Antibody Fv mutants against a bacterial PIN domain-containing protein

Target, a PIN domain-containing protein: MITFVDTNVLLDVFLPDPRWGEASKKLLDQAYAQGSLIINEIIYAELAPQFTGRSLLDDTLKVLGIRIVSLDLESAYGAGMKWKEYRKAGGTRNRVLADFLIAAHAKMHADRLLTRDRGFYKKYFSDIEIF

Starting Fv, with each chain numbered sequentially: VH: QVQLVQSGAEVKKPGASVKVSCKAFGYTFTINIIHWVRQAPGQGLEWVGWIIIRNRDTKYAQKFQGRVTMTRDTSISTAYMELSRLRSDDTAVYYCARLDILRGRWFLDVWGQGTMVTVSS VL: DIQMTQSPSSVSASVGDRVTIACRASQDINNGVNWYQQRPGKAPQLLIYAASNLYSGVPSRFSGSGSGTDFTLTINSLQPEDFATYYCQQNYNSALTFGGGTKLEIK

Predicted complex (target, then binder):
């Protein structure tokens, strides 16, 4: 099983978040036991500020067995079209294109998306399994 | 309770090898890095290397490259460090220490009790 | 490799004193410093991570500061159990490097 991991779950563990840290750790441990973990460049960029140097970030991802899958144009186009639908349906401007790129990429390259933002993804990306 | 328990003291002759074990208790062994750090009598701490338990990847300090091998057996939650072609200046206490990467920090939060290795003719 | 230079190599102090231990990195390592305490005959124990954050269960009399190349560990109001050796360690990369240590002795 391939699980795409959203930034918020990883940050809950890395910071750690005093409220969500243990819950996110349990979900991450379950996903890790059930298969492989992937992220993309957007998640990588959002993680980067938490690390003192790039080599430490890269080694951390290697230790976790997290593979980076590069964003492709098919996923990017699908994200743009979903963002258009979201805005047309009255979606708020507090959702940025990055959220849609993450979802579209996860749909194309993973079996499920692991995120704390379950309501948003379930509502607007009903064809993605949310873990 | 998270704990690392190491094998007992060893006395070796120059040219021999030593293999130190480090058994983990109270956590999921496969999601960790085990570091090895040594301390010669009256001296400071010296990093030897690490092993990623899940995939067996290793990184060694340049000083030990070619003489050290780190391995593990996940079925008994045990990591090993083997140091070959021993010299008298390898006399030290050898510690294993855990980095729990799912805590998102590169620090050594759990240490073994240490294994004294004495190299003398 | 990143070199970590500690000073002083030893300090003599009394219970109740304030002690400051310095650590200098050979390059900018952001806040990538951890501090360890090692009591005689014991394994090291983590005190401070990411330059200034207290590890769980560590007394508040310990504090860390600094960024870039210059870092300090401060112990306010020394207690008898604080007489030990203290090490800084860089975590800017995964090839860990320790400082030479500072031995804190009772005066």
């Amino acid at each position: 099983m391939i699980t795409f991991v959203d930034t918020n779950v990883l940050l809950d563990v890395f910071l750690p978040d005093p409220r969500w840290g243990e819950a996110s750790k349990k979900l991450l441990d379950q996903a890790y036991a059930q298969g492989s973990l992937i992220i993309n460049e957007i998640i990588y960029a959002e993680l980067a500020p938490q690390f003192t140097g790039r080599s430490l970030l890269d080694d951390t991802l290697k230790v976790l067995g997290i593979r980076i899958v590069s964003l492709d144009l098919e996923s990017a186009y699908g994200a743009g079209m979903k963002w258009k639908e979201y805005r047309k349906a009255g979606g708020t401007r507090n959702r940025v294109l990055a959220d849609f790129l993450i979802a579209a990429h996860a749909k194309m390259h993973a079996d499920r998306l692991l995120t704390r933002d379950r309501g948003f993804y379930k509502k607007y990306f009903s064809d993605i399994e949310i873990f | 309770q998270v704990q690392l328990v190491q094998s007992g003291a060893e006395v070796k002759k120059p040219g021999a090898s030593v293999k130190v074990s480090c058994k983990a208790f109270g956590y999921t062994f496969t999601i960790n890095i085990i570091h090895w750090v040594r301390q010669a009598p009256g001296q400071g701490l010296e990093w030897v290397g690490w092993i990623i338990i899940r995939n067996r990847d290793t990184k060694y300090a340049q000083k030990f490259q070619g003489r050290v091998t780190m391995t593990r057996d996940t079925s008994i939650s045990t990591a090993y460090m083997e140091l070959s072609r021993l010299r008298s200046d390898d006399t030290a206490v050898y510690y294993c220490a855990r980095l729990d990467i799912l805590r998102g920090r590169w620090f050594l939060d759990v240490w073994g009790q240490g294994t004294m290795v004495t190299v003398s003719s | 490799d990143i070199q970590m230079t500690q000073s002083p190599s030893s300090v003599s102090a009394s219970v109740g004193d304030r002690v400051t231990i310095a650590c200098r990195a050979s390059q900018d390592i952001n806040n990538g410093v951890n501090w360890y305490q090692q009591r005689p005959g014991k394994a090291p124990q983590l005190l401070i991570y990411a330059a200034s954050n207290l590890y769980s269960g560590v007394p508040s009399r310990f504090s860390g500061s600094g960024s870039g190349t210059d870092f300090t560990l401060t112990i306010n109001s020394l207690q008898p159990e604080d007489f030990a050796t203290y090490y800084c360690q860089q975590n800017y990369n995964s090839a860990l490097t320790f400082g030479g240590g500072t031995k804190l002795e009772i005066k």

All structures and effects on binding described here were predicted by computer, and none was measured in a laboratory.

Mutant 1 combined heavy p.Ile52Val + p.Asp57Tyr with light p.Asn93Asp. In CDR-H2, Ile52 had rested on target Lys62 and Val63, and Asp57 had formed a salt bridge with that lysine. Light Asn93 had grazed target Ser55 and Leu56. The mutant was comparable by the score, so the starting Fv remained the working design. Heavy Val52 touched only Val63, and Tyr57 lay against Lys62 without the charge pairing. Light Asp93 hydrogen-bonded to Ser55 but sat near the like charge of target Asp59, so gains and losses may have cancelled.

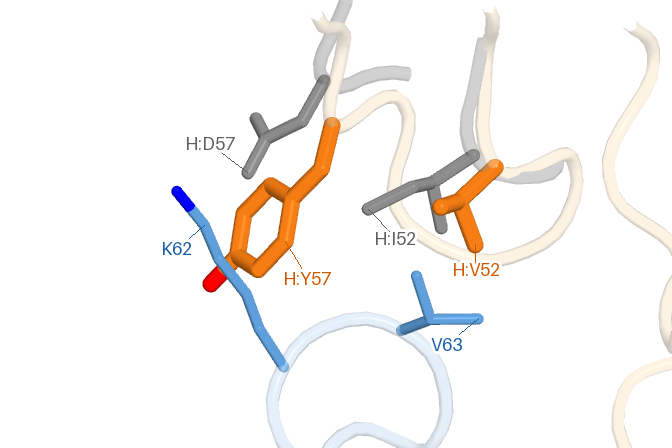
Heavy p.Ile52Val + p.Asp57Tyr, with old side chains in gray, new ones in orange, and target Lys62 and Val63 in blue. Throughout, dashed lines are the polar contacts of just the one model drawn; the description keeps to bonds found in a majority of the models.

Mutant 2 carried heavy p.Arg54Phe + p.Asn55Tyr in CDR-H2. Arg54 had lain against target Tyr32 and hydrogen-bonded to it, while Asn55 had just reached target Lys62. This was a poorer predicted binder than the working design. The model could not place it reliably, leaving its contacts unknown. Phenylalanine cannot supply arginine's hydrogen bond, which was one possible cause.

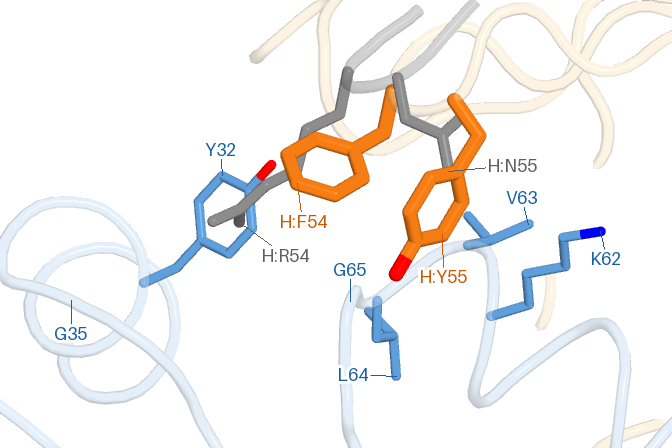
Heavy p.Arg54Phe + p.Asn55Tyr beside target Tyr32 and Lys62 to Gly65.

Mutant 3 joined heavy p.Arg54Lys + p.Leu102Ile to light p.Tyr92Asp. Heavy Arg54 had engaged target Tyr32, Leu102 in CDR-H3 had touched target Lys25, and light Tyr92 had covered target Thr52 and Gly53. By the model, it was less likely to bind. No dependable pose emerged. Lysine's shorter reach or the loss of the aromatic ring might have been responsible, but the mutations could not be separated.

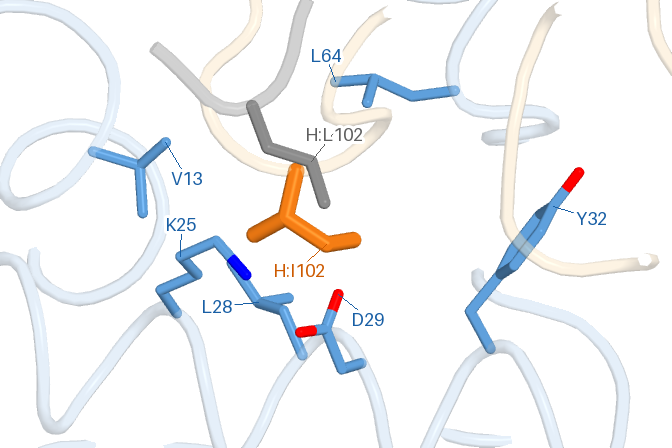
Heavy p.Leu102Ile among target Val13, Lys25, Leu28 and Asp29.

Mutant 4 paired heavy p.Trp106Tyr with light p.Asn30Ser. Trp106, in CDR-H3, had spanned Leu56, Asp59 and Val63 on a target helix and hydrogen-bonded to its Thr60. Light Asn30 had contacted target Thr52. The pair was inferior by the score, and its placement was uncertain. Shrinking both side chains together may have removed too much contact.

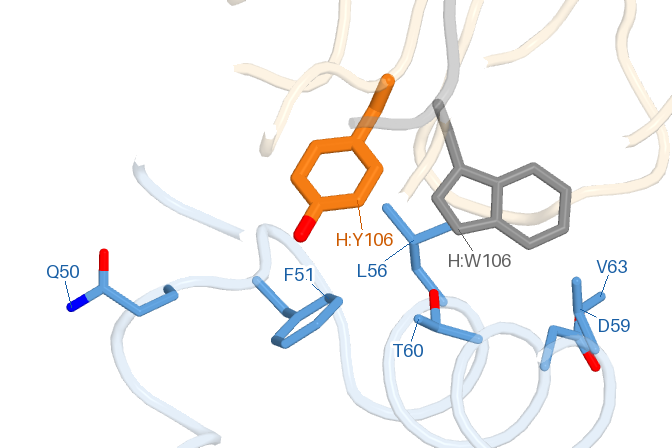
Heavy p.Trp106Tyr facing target Leu56, Asp59, Thr60 and Val63.

Mutant 5 had heavy p.Arg54Ile and light p.Ser94Tyr. Both old residues had made hydrogen bonds, Arg54 to target Tyr32 and Ser94, in CDR-L3, to target Asp59. It was a far poorer predicted binder, with no trustworthy pose. Isoleucine's side chain cannot hydrogen-bond, and tyrosine may have been too large for the space serine had occupied.

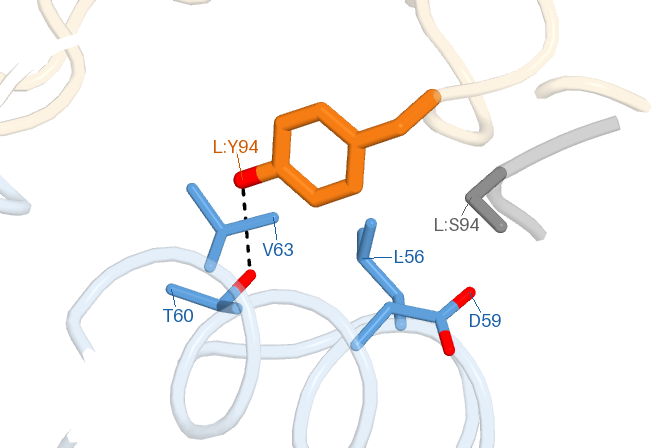
Light p.Ser94Tyr near target Leu56, Asp59, Thr60 and Val63.

Mutant 6 altered CDR-H3 with heavy p.Leu102Ser + p.Arg105Asn + p.Trp106Tyr. Leu102 had met target Lys25, Arg105 had brushed target Phe14 and Leu15, and Trp106 had covered the helix around target Thr60. It was about as likely to bind, by the model, and was not kept. Ser102 touched target Pro16, Asn105 had no stable partner, and Tyr106 retained only target Leu56. Heavy Arg54 gained packing and a hydrogen bond at target Leu64, perhaps compensating for the smaller ring. Tryptophan was thus replaceable in this setting.

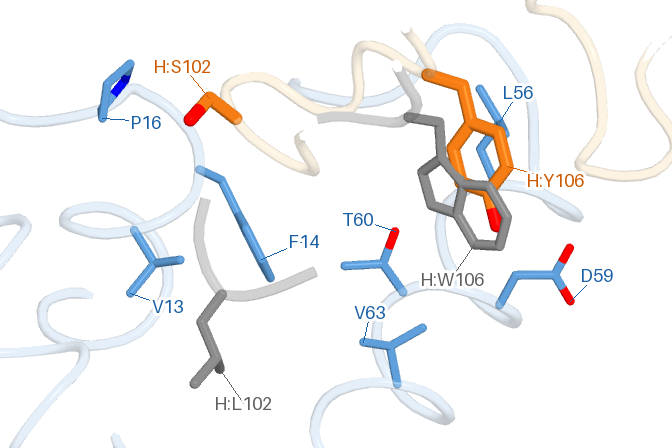
Heavy p.Leu102Ser + p.Trp106Tyr with target Phe14, Pro16, Leu56 and Thr60.

Mutant 7 combined heavy p.Arg54Asp + p.Ile101Asn with light p.Asn91Trp. Heavy Arg54 had held target Tyr32, heavy Ile101 had nestled against target Thr60, Val63 and Leu64, and light Asn91 had shared a backbone hydrogen bond with target Thr52. The result was far inferior by the score and could not be positioned with confidence. Charge reversal, a polar amide on a nonpolar patch and added bulk were all plausible causes.

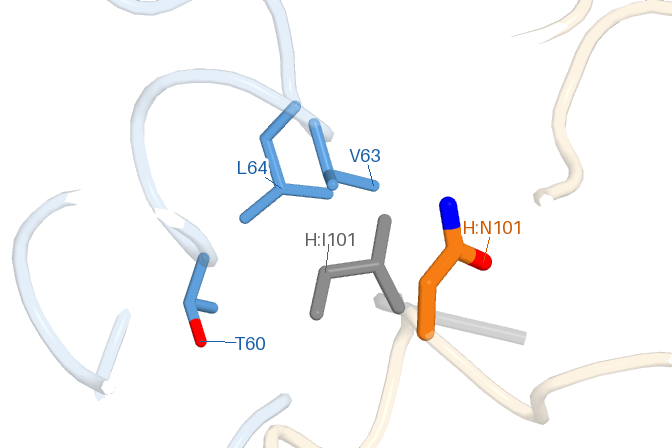
Heavy p.Ile101Asn beside target Thr60, Val63 and Leu64.

Mutant 8 carried heavy p.Leu102Arg and light p.Asn91Gln, at positions that had contacted target Lys25 and Thr52 respectively. It was a similar predicted binder, and the working design stood. Heavy Arg102 still lay against Lys25. Light Gln91 lost the bond to Thr52, but light Asn30 gained one to that residue's backbone, which may have evened the exchange.

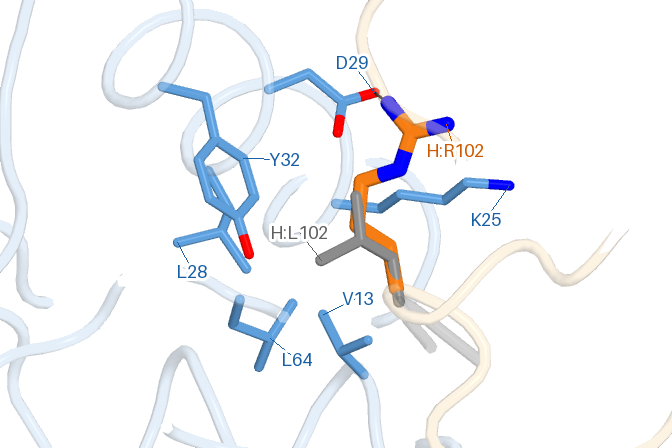
Heavy p.Leu102Arg among target Val13, Lys25, Leu28 and Asp29.

Mutant 9 introduced heavy p.Gly104Ala + p.Arg105Gln in CDR-H3. Gly104 had skimmed target Val13 and Phe14, and Arg105 had skimmed target Phe14 and Leu15. By the score it was level with the working design, which stayed unchanged. The Ala104 methyl settled against target Phe14 and Phe51, while Gln105 scarcely reached target Gln50. Packing lost elsewhere, including that of heavy Trp106 on target Val63, may have offset the gain.

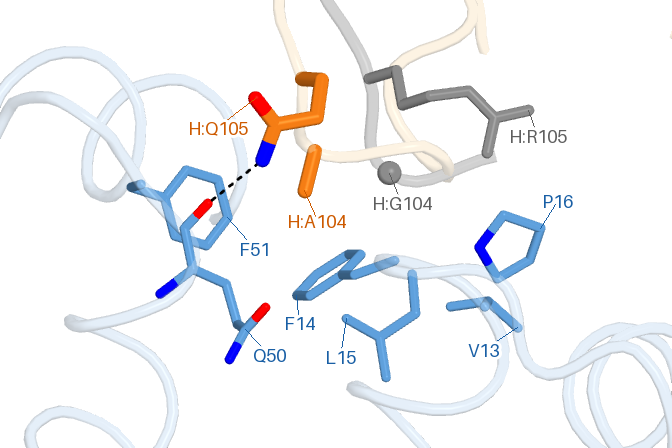
Heavy p.Gly104Ala + p.Arg105Gln near target Phe14, Leu15, Gln50 and Phe51.

Mutant 10 joined heavy p.Leu102Lys to light p.Gly32Ile + p.Asn93Asp. Heavy Leu102 had touched target Lys25. Light Gly32 had made only glancing contact with target Thr52, as had light Asn93 with target Ser55 and Leu56. The mutant was far less likely to bind, by the model, and its pose was unresolved. Because light Asp93 and a positive charge at heavy 102 had each been tolerated earlier, suspicion fell on the bulky isoleucine in CDR-L1.

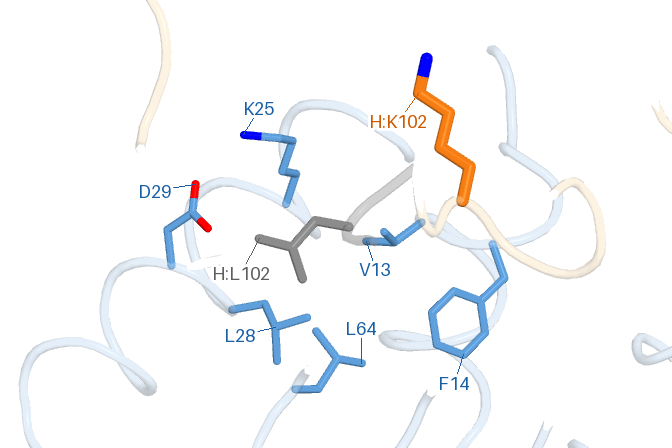
Heavy p.Leu102Lys laid onto the earlier design's pose, near target Val13, Phe14, Lys25 and Asp29.

Mutant 11 shortened two side chains with heavy p.Ile52Val + p.Ile101Val. Ile52 had rested on target Lys62 and Val63, and Ile101 on target Thr60, Val63 and Leu64. It was a better predicted binder and became the working design. Both valines kept Val63, Val101 also kept Leu64, and heavy Trp50 now reached Val63 too. The smaller residues may have let the loops fit more closely around this helix, though neither mutation was tested alone.

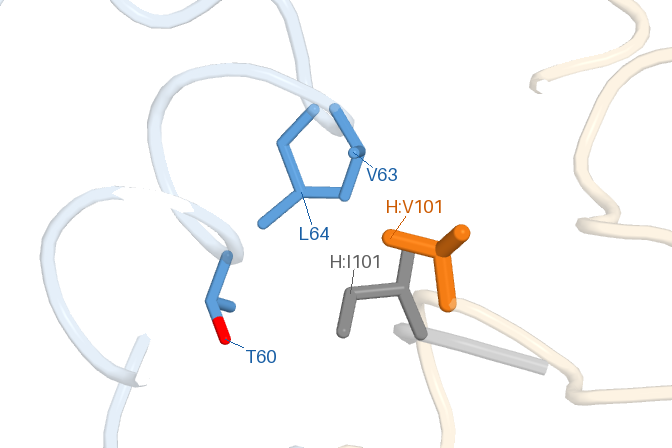
Heavy p.Ile101Val beside target Thr60, Val63 and Leu64.

Mutant 12 added heavy p.Ile33Val + p.Arg103Leu. Ile33, in CDR-H1, had leaned on target Val63, and Arg103, in CDR-H3, had grazed target Val13 and Phe14. It was neither more nor less likely to bind, by the model, and was set aside. Both new residues reproduced the old contacts, suggesting that the extra methyl and the positive charge had contributed little.

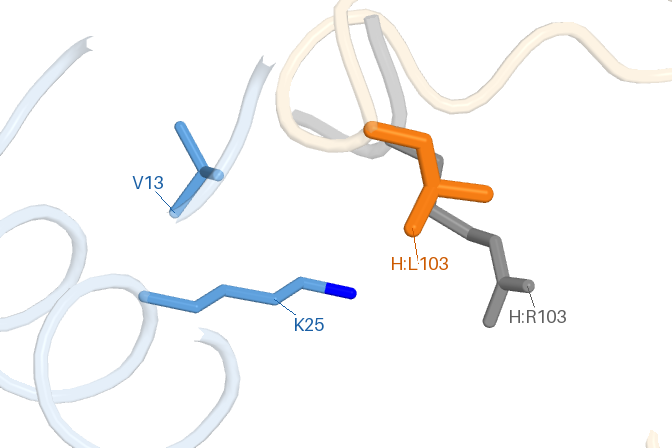
Heavy p.Arg103Leu with target Val13 and Lys25.

Mutant 13 carried heavy p.Ile33Val + p.Val101Ile + p.Phe107Val. Ile33 had touched target Val63, Val101 had touched target Val63 and Leu64, and Phe107 had lacked any consistent target contact. It was far superior by the score, and all three mutations entered the working design. The pose shifted: Val33 stayed on Val63, Ile101 now met target Phe14, and Val107 still had no stable partner. The heavy backbone formed hydrogen bonds with the target backbone, Arg103 with Phe14 and Leu15, and Gly104 with Phe14. Heavy Leu102 left target Lys25, and light Asn91 lost its bond to target Thr52. Since Val33 and Ile101 had each appeared before without this shift, removing the ring at heavy 107 may have let CDR-H3 resettle, although only the combination was tested.

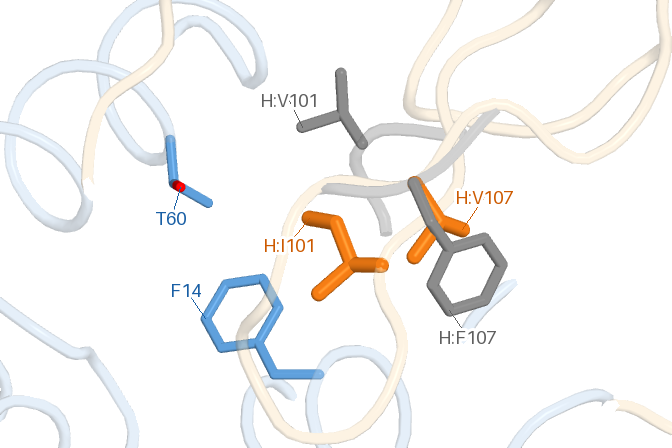
Heavy p.Val101Ile + p.Phe107Val with target Phe14 and Thr60, the earlier binder laid onto this mutant's pose.

Mutant 14 combined heavy p.Leu99Phe + p.Arg105His with light p.Gly32Asp. Heavy Leu99 had brushed target Val63, and light Gly32 had brushed target Thr52. In the shifted pose, heavy Arg105 had lain on Thr52 and hydrogen-bonded to the backbone of target Gln50. This was a much poorer predicted binder and was dropped. His105 lost that bond and only skimmed the target. Light Asp32 hydrogen-bonded to Thr52, but light Tyr92 lost its packing and backbone hydrogen bond there. The new bond probably could not repay the disruption around this target loop.

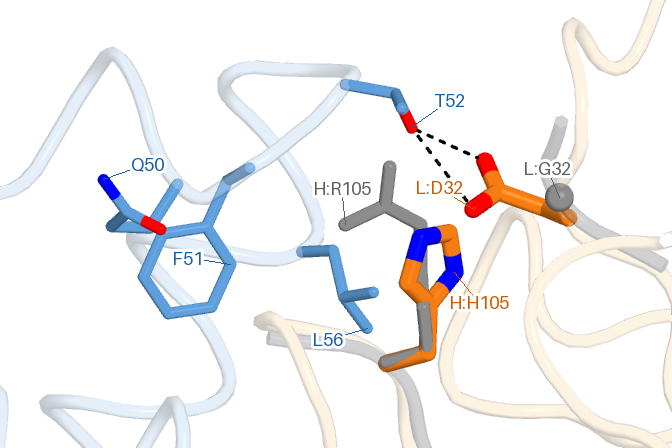
Heavy p.Arg105His and light p.Gly32Asp around target Gln50, Phe51, Thr52 and Leu56.

Mutant 15 changed CDR-H3 with heavy p.Asp100Gln + p.Arg103Leu + p.Gly104Ala. Asp100 had made no lasting target contact, while Arg103 and Gly104 had supplied the backbone pairing at target Phe14 and Leu15. It was more likely to bind, by the model, and became the working design. The pairing survived, as main-chain bonds can when side chains change, and Ala104 added contact with target Gln50 and Phe51. Its methyl may have filled a gap or steadied the loop in this pose, although mutant 9 had included it without net benefit. The contacts did not explain any contribution from Gln100.

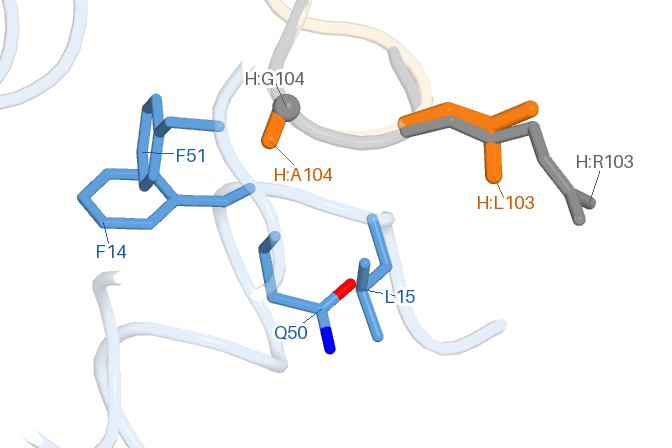
Heavy p.Arg103Leu + p.Gly104Ala beside target Phe14, Leu15, Gln50 and Phe51.

Mutant 15 was the best design overall and a far better predicted binder than the start, with a confidently modelled interface. It carried heavy p.Ile33Val + p.Ile52Val + p.Asp100Gln + p.Arg103Leu + p.Gly104Ala + p.Phe107Val. Heavy 101 had returned to isoleucine, and the light chain was unchanged.

Final Fv: VH: QVQLVQSGAEVKKPGASVKVSCKAFGYTFTINVIHWVRQAPGQGLEWVGWIVIRNRDTKYAQKFQGRVTMTRDTSISTAYMELSRLRSDDTAVYYCARLQILLARWVLDVWGQGTMVTVSS VL: DIQMTQSPSSVSASVGDRVTIACRASQDINNGVNWYQQRPGKAPQLLIYAASNLYSGVPSRFSGSGSGTDFTLTINSLQPEDFATYYCQQNYNSALTFGGGTKLEIK

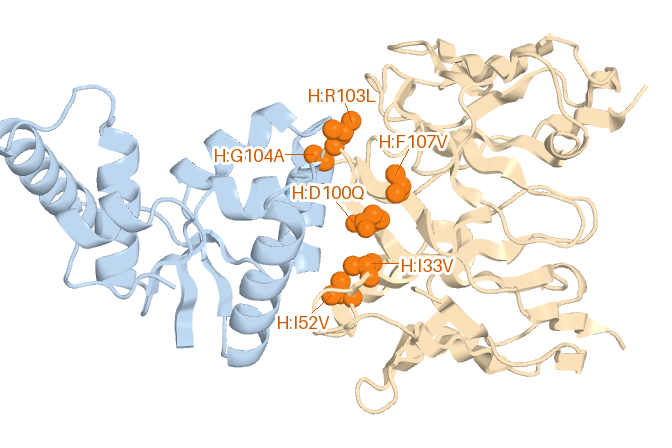
The whole final complex, with the target in pale blue, the binder in pale orange, and side chains that differ from the start as orange spheres.

The predictions favored nonpolar cover for target Val63, provided by compact valines at heavy 33 and 52 and tryptophans at heavy 50 and 106. They also favored a CDR-H3 backbone paired with target Phe14 and Leu15, accompanied by isoleucine at heavy 101, a small residue at 104 and valine at 107. Side-chain identity seemed less important at heavy 102 and 103. Around this core, the preferred design had partners able to make polar contacts: heavy Arg105 and light Tyr92 for the target loop from Gln50 to Thr52, heavy Lys59 and light Ser94 for target Asp59, and heavy Arg54 beside target Tyr32.

The predictions disfavored every mutant that replaced heavy Arg54 or enlarged light Gly32, as well as those with asparagine at heavy 101, histidine at heavy 105, aspartate at light 92 or a large aromatic at light 91 or 94. Each of these came with other mutations, so they marked changes to avoid provisionally.